# Shaping an antibody interface on a CheY-like receiver protein

The starting design is an antibody Fv that sits across helices and adjoining loops of its target, a putative two-component response regulator receiver (CheY-like protein) from Bradyrhizobium. Every structure and effect on binding described here comes from computation, not experiment.

Target: MAGPMRANDRARILIVEDDPLIGFDLAVELEHAGFAVVGVAPSVAKALTLFEQHGCDLAILDVNLGRETSAPIASMLAAAHVPFIGVTGYLVDQCPPEFSAVPLLSKPFQTTRLVAELRRQLSTQS

Starting design: VH: EVTLKESGPALVKPTQTLTLTCTFSGFSKTMKVRSFGWIRQPPGKALEWLANIIFRDNKIYNPSLKNRLTISKDTSKNQVVLTMTNMDPVDTATYYCARILHLSFSVWGQGTMVTVSS VL: DIQMTQSPSSLSASVGDRVTITCLASEDISNMVAWYQQKPGKAPKLLIYAASSLQSGVPSRFSGSGSGTDYTLTISSLQPEDFATYYCQQGNKPPWTFGGGTKVEIK

Folding the sequences together gives this model.
């Protein structure tokens, strides 16, 4: 279902992850897989800033960001009809309700599985 | 320095449709998300949220008013438009448009007073 | 709907006083709280966003704090231009809702 990606049509991904080394490594891997990463945000406040500056086509949200959850970003993205994938070390029943209807990947996960899920989410957008 | 200015009628008769226009300026070319909301304030009362238009022109309405409200944006005219049908005297208020940043109303227009009476 | 209960509804204070205004949310709003100042006949002006972040151009005597359901706006040393009505607002989920306001008057 997914169409071919042209150089100016790369899907733009926002990453919300509080560990900067994990977030940077994921950004590099997604760039190699043909996505454009608009930024890596360690917090809700930074995620809102990056989204407001750049927008995005899809987001990857770590459910837990230390002293807060990413639930406010999930709620905003849902209202904007921007798809997102949750990433969590939590059991599924411990995640905020904002994640109940989206794909959830348990940590640790393989990047190939994440990329496959990103492509599936983008292909259902028309 | 983003600025906003509301325009529309000062007086509307009951049952008529109100159309308000918000003209915006001052966005930099690098700011790709331009989100706006409408808020009203009846005389002497608290603020009430009406509607937002956000990323990719997605719209969110106050559920108590959703059947009466329409929000749209025309970037070529730098305008956001709110339409509210079936006006009633209880809808008499000052109407504001505002820019949305950080899930907050970061910049407000001056407001326009709308009176609904015969 | 998330209700924002603001207190007090009014207060009187002198120039130089420390003023504290509180908002109680009916559920956890994850620090998605804004504070506004409104003078008679004027539009509201954003002071604080995300519970504690100071909006550009706002004097540092204004500060916000709190978490969960309990949030506070503080004016550390009240100035003559600070006599106004103050509102809190939650942006955590629609409908976005405002507190009832706190009128700060000169004693």
């Amino acid at each position: 279902m997914a169409g071919p990606m042209r150089a100016n049509d790369r899907a733009r991904i926002l990453i919300v992850e509080d560990d900067p080394l994990i977030g940077f490594d994921l950004a590099v891997e997604l760039e190699h897989a043909g996505f454009a990463v608009v930024g890596v945000a360690p917090s809700v406040a930074k995620a809102l800033t990056l989204f407001e500056q750049h927008g995005c086509d899809l987001a990857i949200l770590d459910v837990n960001l230390g002293r807060e959850t990413s639930a406010p970003i999930a709620s905003m993205l849902a209202a904007a009809h921007v798809p997102f994938i949750g990433v969590t070390g939590y059991l599924v029943d411990q995640c905020p309700p904002e994640f109940s209807a989206v794909p959830l990947l348990s940590k640790p996960f393989q990047t190939t599985r994440l990329v496959a899920e990103l492509r599936r989410q983008l292909s259902t957008q028309s | 320095e983003v600025t906003l200015k509301e325009s529309g009628p000062a007086l509307v008769k009951p049952t008529q449709t109100l159309t308000l226009t918000c003209t915006f300026s001052g966005f930099s070319k690098t700011m790709k998300v331009r989100s706006f909301g409408w808020i009203r304030q009846p005389p002497g009362k608290a603020l009430e949220w009406l509607a937002n238009i956000i990323f990719r022109d997605n719209k969110i309405y106050n559920p108590s008013l959703k059947n009466r409200l329409t929000i749209s944006k025309d970037t070529s005219k730098n305008q956001v438009v709110l339409t509210m049908t079936n006006m009633d005297p209880v809808d008499t208020a000052t109407y504001y448009c505002a820019r949305i940043l950080h899930l907050s109303f970061s910049v407000w227009g001056q407001g326009t007073m709308v009176t609904v009476s015969s | 709907d998330i209700q924002m209960t603001q207190s007090p509804s009014s207060l009187s204070a002198s120039v130089g006083d420390r003023v504290t205004i509180t908002c109680l949310a009916s559920e956890d709003i994850s620090n998605m709280v804004a504070w506004y100042q409104q003078k008679p006949g004027k539009a509201p002006k954003l002071l604080i966003y995300a519970a504690s972040s100071l909006q550009s151009g706002v004097p540092s005597r204004f500060s916000g704090s709190g978490s969960g359901t309990d949030y506070t706006l503080t004016i550390s040393s009240l100035q003559p231009e600070d006599f106004a009505t103050y509102y809190c607002q939650q942006g955590n989920k629609p409908p976005w809702t405002f507190g009832g306001g706190t009128k700060v008057e000169i004693k």

Numbering runs sequentially along each chain. In CDR-H2, heavy Phe55 lies against a patch formed by target Phe51, Gly55, Cys56, Ala80 and Val82, while heavy Arg56 makes a salt bridge with target Asp57. CDR-H1 follows target Glu52 to His54, and CDR-H3 meets target Leu48, Thr49, Glu52 and Met76. Light Ser30 and Met32 rest on target Pro72.

Each variant is compared with the parent sequence, the best design up to that point. Edits come in pairs, so an outcome belongs to the pair.

## The heavy-chain loops and CDR-L1

The first variant changes heavy methionine 31 to valine and heavy arginine 56 to histidine. Our model estimates that this greatly diminishes binding. Heavy Met31 only grazes target Glu52 and Gln53, whereas heavy Arg56 pairs with target Asp57. Histidine is shorter and mostly uncharged, so it may not sustain that salt bridge, although the variant has no reliable pose to confirm this.

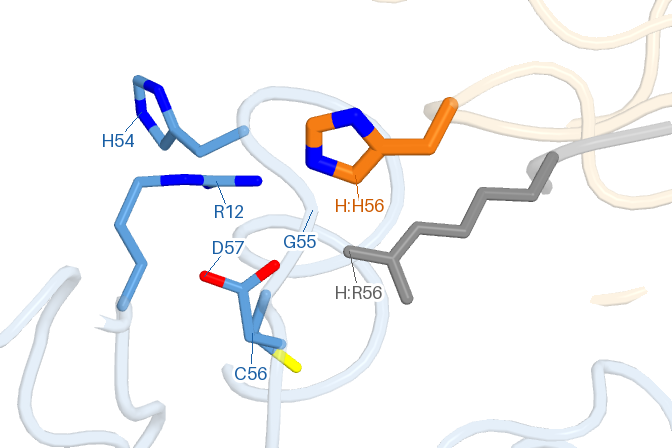
Heavy arginine 56 to histidine near target Arg12 and Asp57, with the old side chain gray, the new one orange and target residues blue. In every panel, a dashed line is a polar contact in that particular model; the discussion ignores those that don't recur across predictions.

For heavy leucine 101 to lysine with heavy leucine 103 to methionine, the predicted binding outlook is strongly negative. In the parent sequence, heavy Leu101 lies against target Glu52, and heavy Leu103 against target Leu48 and Met76. Lysine might seem a natural partner for glutamate, but enclosing a charge can cost more than pairing repays. The variant cannot be placed with confidence, so this remains conjecture.

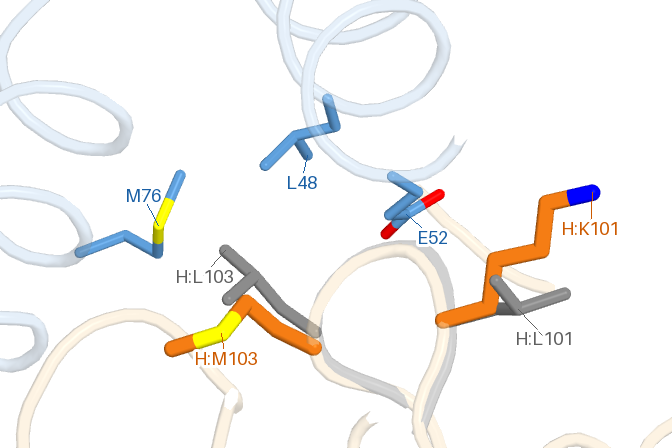
Heavy leucine 101 to lysine and leucine 103 to methionine, overlaid on the parent pose beside target Leu48, Glu52 and Met76.

Relative to the parent sequence, a variant taking heavy phenylalanine 55 to leucine and light serine 30 to tryptophan is predicted to bind worse. Its position on the target is uncertain. Leucine may cover the patch around target Phe51 less fully than a flat ring, and tryptophan may be awkward to fit beside target Pro72.

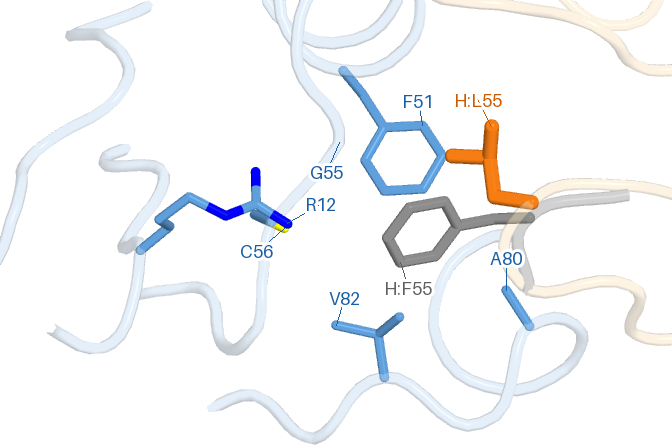
Heavy phenylalanine 55 to leucine, overlaid on the parent pose among target Phe51, Cys56, Ala80 and Val82.

Changing heavy arginine 56 to lysine and light methionine 32 to phenylalanine is expected to lower affinity sharply. Lysine keeps the charge facing target Asp57 but lacks arginine's forked hydrogen-bonding group. Phenylalanine puts a rigid ring where a flexible chain meets target Val44 and Pro72. Either could be responsible, and no dependable structure distinguishes them.

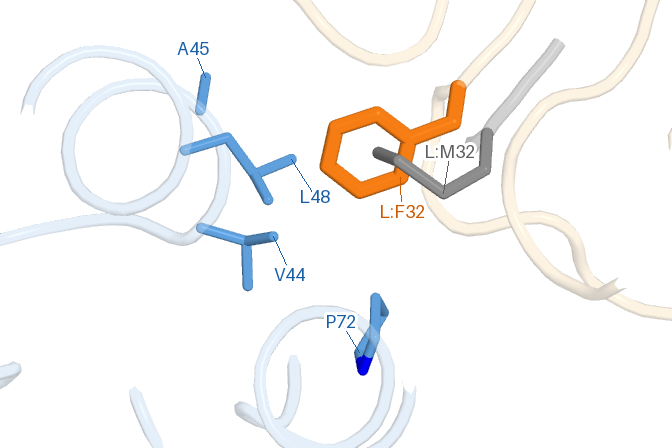
Light methionine 32 to phenylalanine near target Val44, Leu48 and Pro72.

Next come heavy methionine 31 to asparagine and heavy isoleucine 60 to valine, which the model estimates greatly weaken binding. The first adds polarity beside target Glu52 and Gln53, and the second trims a side chain touching target Ala79. These modest contacts do not explain so large a loss, and the new pose is unresolved. The starting design remains the parent sequence.

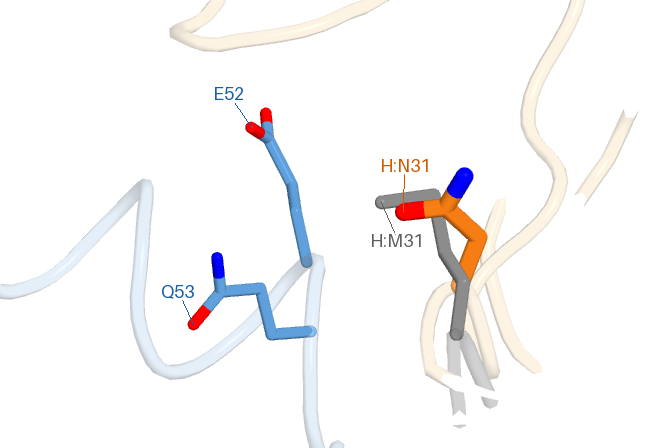
Heavy methionine 31 to asparagine beside target Glu52 and Gln53.

With heavy leucine 101 to valine and light methionine 32 to isoleucine, the computed binding outlook is positive. Heavy Val101 still meets target Glu52, while light Ile32 keeps target Pro72 and lets go of target Val44. The contacts alone do not account for the gain, but both new side chains are beta-branched and may have less freedom to lose on binding. Both edits are carried forward.

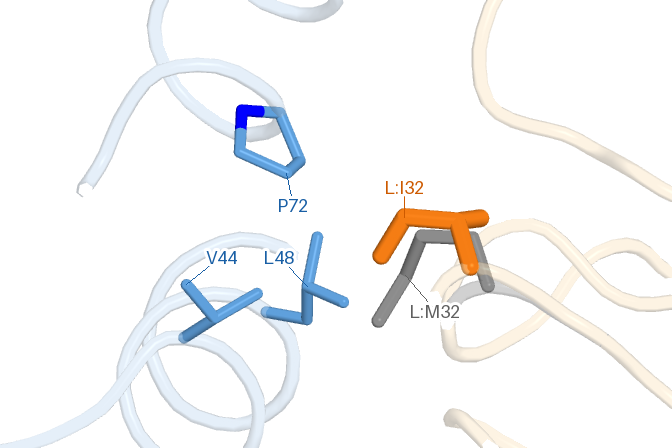
Light methionine 32 to isoleucine near target Val44, Leu48 and Pro72.

## CDR-H2, CDR-L3 and the CDR-H1 backbone

Against this parent sequence, a variant changing heavy phenylalanine 55 to tyrosine and light asparagine 92 to phenylalanine is predicted to bind far better. Heavy Tyr55 preserves the ring's packing and also engages target Cys56, hydrogen bonding to its backbone. Light Asn92 only brushes target Pro72 and Ser75, whereas light Phe92 lies against target Ala71, Pro72 and Glu98 and makes a backbone hydrogen bond with target Ser75. An added polar bond on one side and broader nonpolar cover on the other may both contribute. The pair joins the parent sequence.

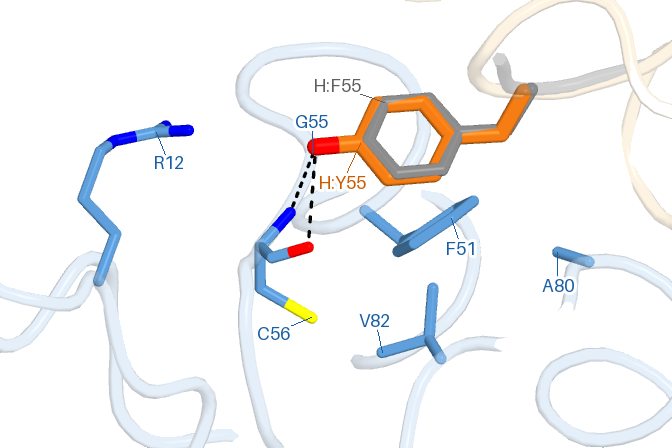
Heavy phenylalanine 55 to tyrosine among target Phe51, Gly55, Cys56, Ala80 and Val82.

Converting heavy lysine 32 to histidine and heavy tyrosine 55 to tryptophan lowers the predicted affinity. Heavy Lys32 sits near the like charge of target Arg12, but it also touches target His54 and pairs backbone to backbone with target Gln53. Histidine holds no lasting contact. Heavy Trp55 moves toward target Glu52 and His54 and loses the bond to target Cys56, suggesting that the larger ring suits the patch less well.

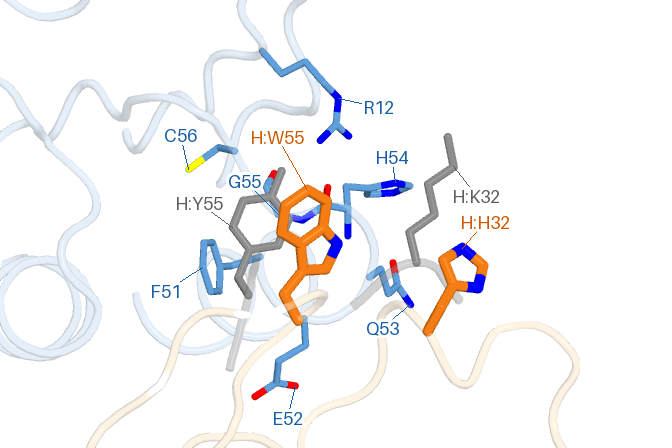
Heavy tyrosine 55 to tryptophan and lysine 32 to histidine near target Arg12 and Phe51 through Cys56, with the parent overlaid on the new pose.

For heavy tyrosine 55 to glutamine with light phenylalanine 92 to serine, the model estimates a large drop in binding. Heavy Gln55 leaves the patch for target Gln53 and His54, and light Ser92 scarcely reaches target Leu48 and Pro72. The binder shifts, and heavy Val33 loses its backbone bond to target Glu52. These polar side chains apparently cannot replace the packing surfaces of the rings.

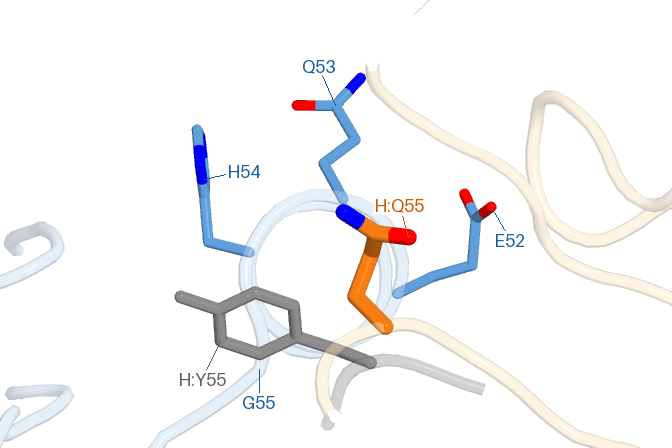
Heavy tyrosine 55 to glutamine near target Gln53 and His54, with the parent overlaid on the new pose.

Pairing heavy lysine 32 to histidine with light phenylalanine 92 to leucine gives a negative computed outlook for binding. Heavy His32 again disengages, and heavy Val33 and His102 lose backbone hydrogen bonds with target Glu52. Light Leu92 retains target Pro72 and Ser75 but not Ala71 or Glu98, so it reproduces only part of the ring's footprint.

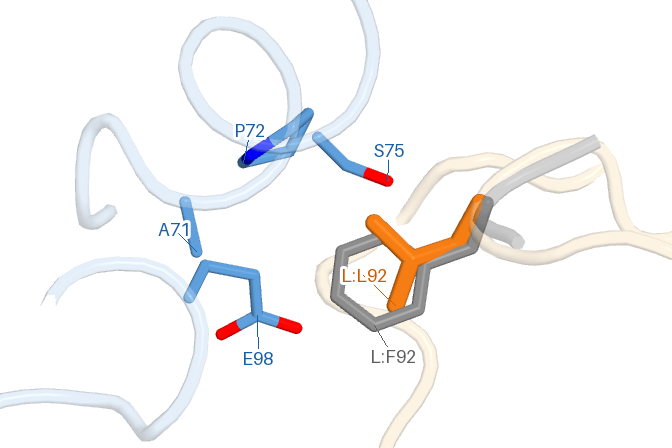
Light phenylalanine 92 to leucine beside target Ala71, Pro72, Ser75 and Glu98.

Relative to the parent sequence, a variant combining heavy tyrosine 55 to tryptophan with light phenylalanine 92 to leucine is expected to bind far worse. Tryptophan here keeps the hydrogen bond to target Cys56 but no longer packs against it or target Val82. Leucine again misses target Ala71 and Glu98. Preserving the hydrogen bonds seems insufficient when packing thins at both sites.

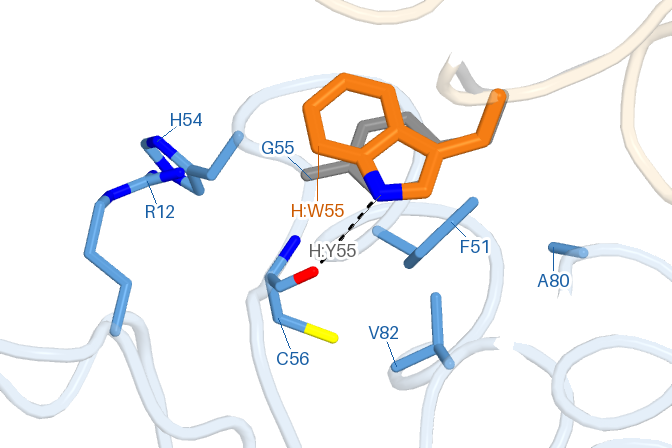
Heavy tyrosine 55 to tryptophan among target Phe51, Cys56, Ala80 and Val82.

## CDR-H2 and the first loop of each chain

Changing heavy isoleucine 60 to valine and light serine 30 to tyrosine raises the predicted affinity. Heavy position 60 only skims target Ala79 with either side chain. Light Tyr30 extends the contact with target Pro72 to Ala71, and aromatic rings generally sit well against proline. Elsewhere, heavy Met31 settles against target Gln53, and heavy Lys32 gains a backbone bond with target Glu52. The tyrosine is a plausible contributor, though it is not tested alone. Both edits are carried forward.

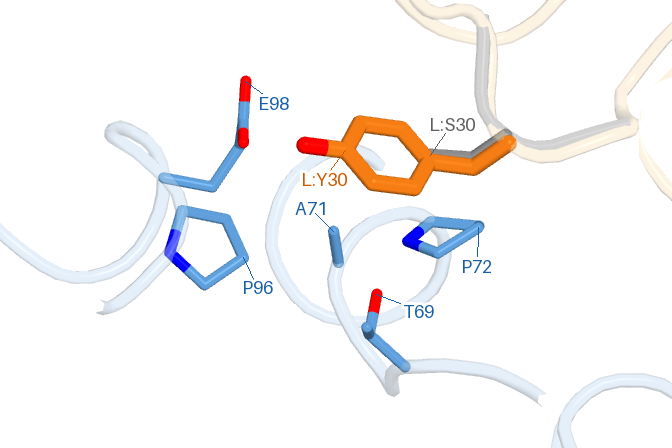
Light serine 30 to tyrosine near target Ala71, Pro72 and Glu98.

When heavy threonine 30 goes to glutamine and heavy tyrosine 55 to threonine, the model estimates much weaker binding. Heavy position 30 loses its faint contact with target Gln53. In the current parent sequence, heavy Tyr55 hydrogen bonds to target Arg12 as well as Cys56, whereas threonine merely touches target Phe51 and Gly55. The binder moves and CDR-H1 loses contacts, perhaps because a short side chain cannot hold the patch.

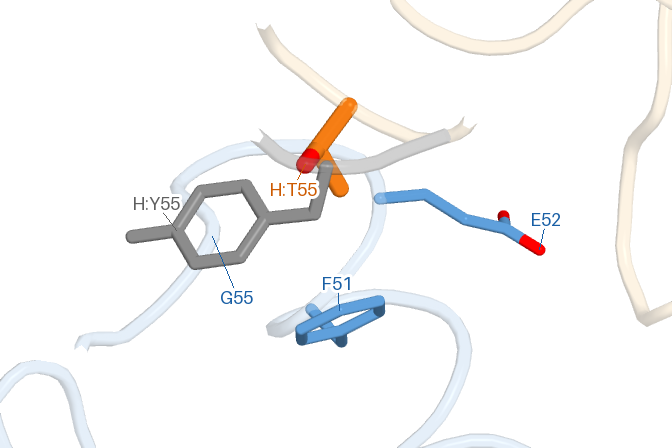
Heavy tyrosine 55 to threonine near target Phe51, Glu52 and Gly55, with the parent overlaid on the new pose.

For heavy tyrosine 55 to valine with light tyrosine 30 to valine, the predicted binding outlook is strongly negative. No trustworthy pose emerges. Valine has neither the reach nor the hydroxyl of tyrosine, so it presumably gives up the bonds to target Arg12 and Cys56 at one site and some cover of target Ala71 and Pro72 at the other.

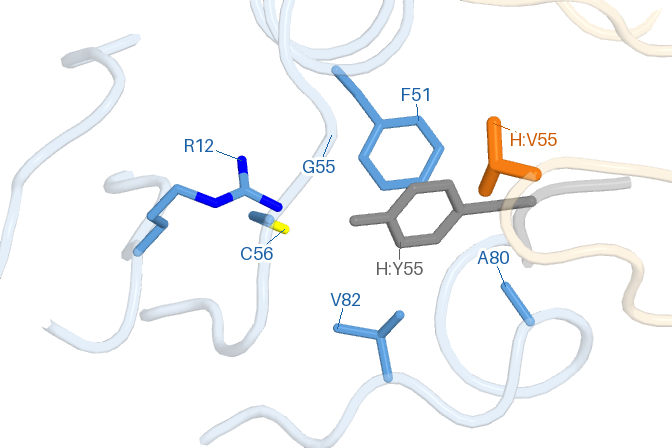
Heavy tyrosine 55 to valine, overlaid on the parent pose near target Arg12, Phe51 and Cys56.

Compared with the parent sequence, a variant taking heavy tyrosine 55 to leucine and heavy arginine 56 to lysine is predicted to bind worse. Heavy Lys56 keeps the salt bridge to target Asp57 and, like arginine, lies near the positive charge of target Arg12. Heavy Leu55 retains only target Phe51, which suggests that hydrophobicity alone does not satisfy this patch.

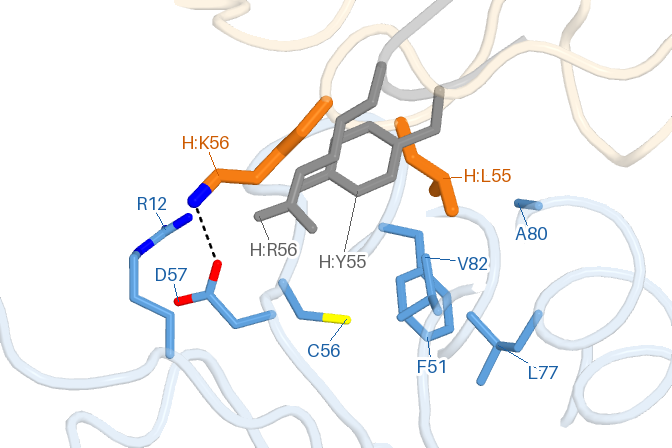
Heavy tyrosine 55 to leucine and arginine 56 to lysine near target Arg12, Phe51, Cys56 and Asp57.

## The whole interface

The best design carries heavy Tyr55, Val60 and Val101 with light Tyr30, Ile32 and Phe92. It is predicted to bind far better than the starting design, with a confidently modelled interface.

Final design: VH: EVTLKESGPALVKPTQTLTLTCTFSGFSKTMKVRSFGWIRQPPGKALEWLANIIYRDNKVYNPSLKNRLTISKDTSKNQVVLTMTNMDPVDTATYYCARIVHLSFSVWGQGTMVTVSS VL: DIQMTQSPSSLSASVGDRVTITCLASEDIYNIVAWYQQKPGKAPKLLIYAASSLQSGVPSRFSGSGSGTDYTLTISSLQPEDFATYYCQQGFKPPWTFGGGTKVEIK

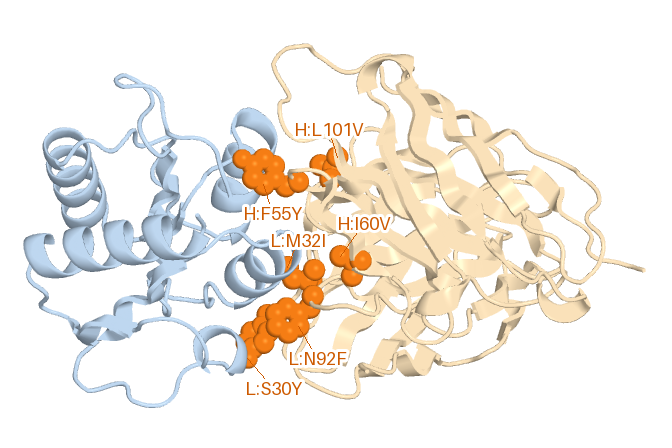
The final complex, with the target pale blue, the binder pale orange and side chains that differ from the start shown as orange spheres.

The predictions favor aromatic side chains on two target surfaces. At heavy position 55, tyrosine covers the patch around target Phe51 while hydrogen bonding to target Arg12 and Cys56. Around target Pro72, they favor rings at light positions 30 and 92, alongside isoleucine at light position 32.

The favored designs also keep heavy Arg56 against target Asp57, heavy Asn58 at target Ala80 and His81, heavy His102 at target Thr49, and nonpolar heavy Leu103 on target Leu48 and Met76. Heavy Lys32 and Val33 supply backbone pairing with target Glu52 and Gln53.

Within the limits of paired edits, the predictions argue against nonaromatic side chains or tryptophan at heavy position 55, smaller side chains at light position 92, and changes that loosen the CDR-H1 backbone from the target.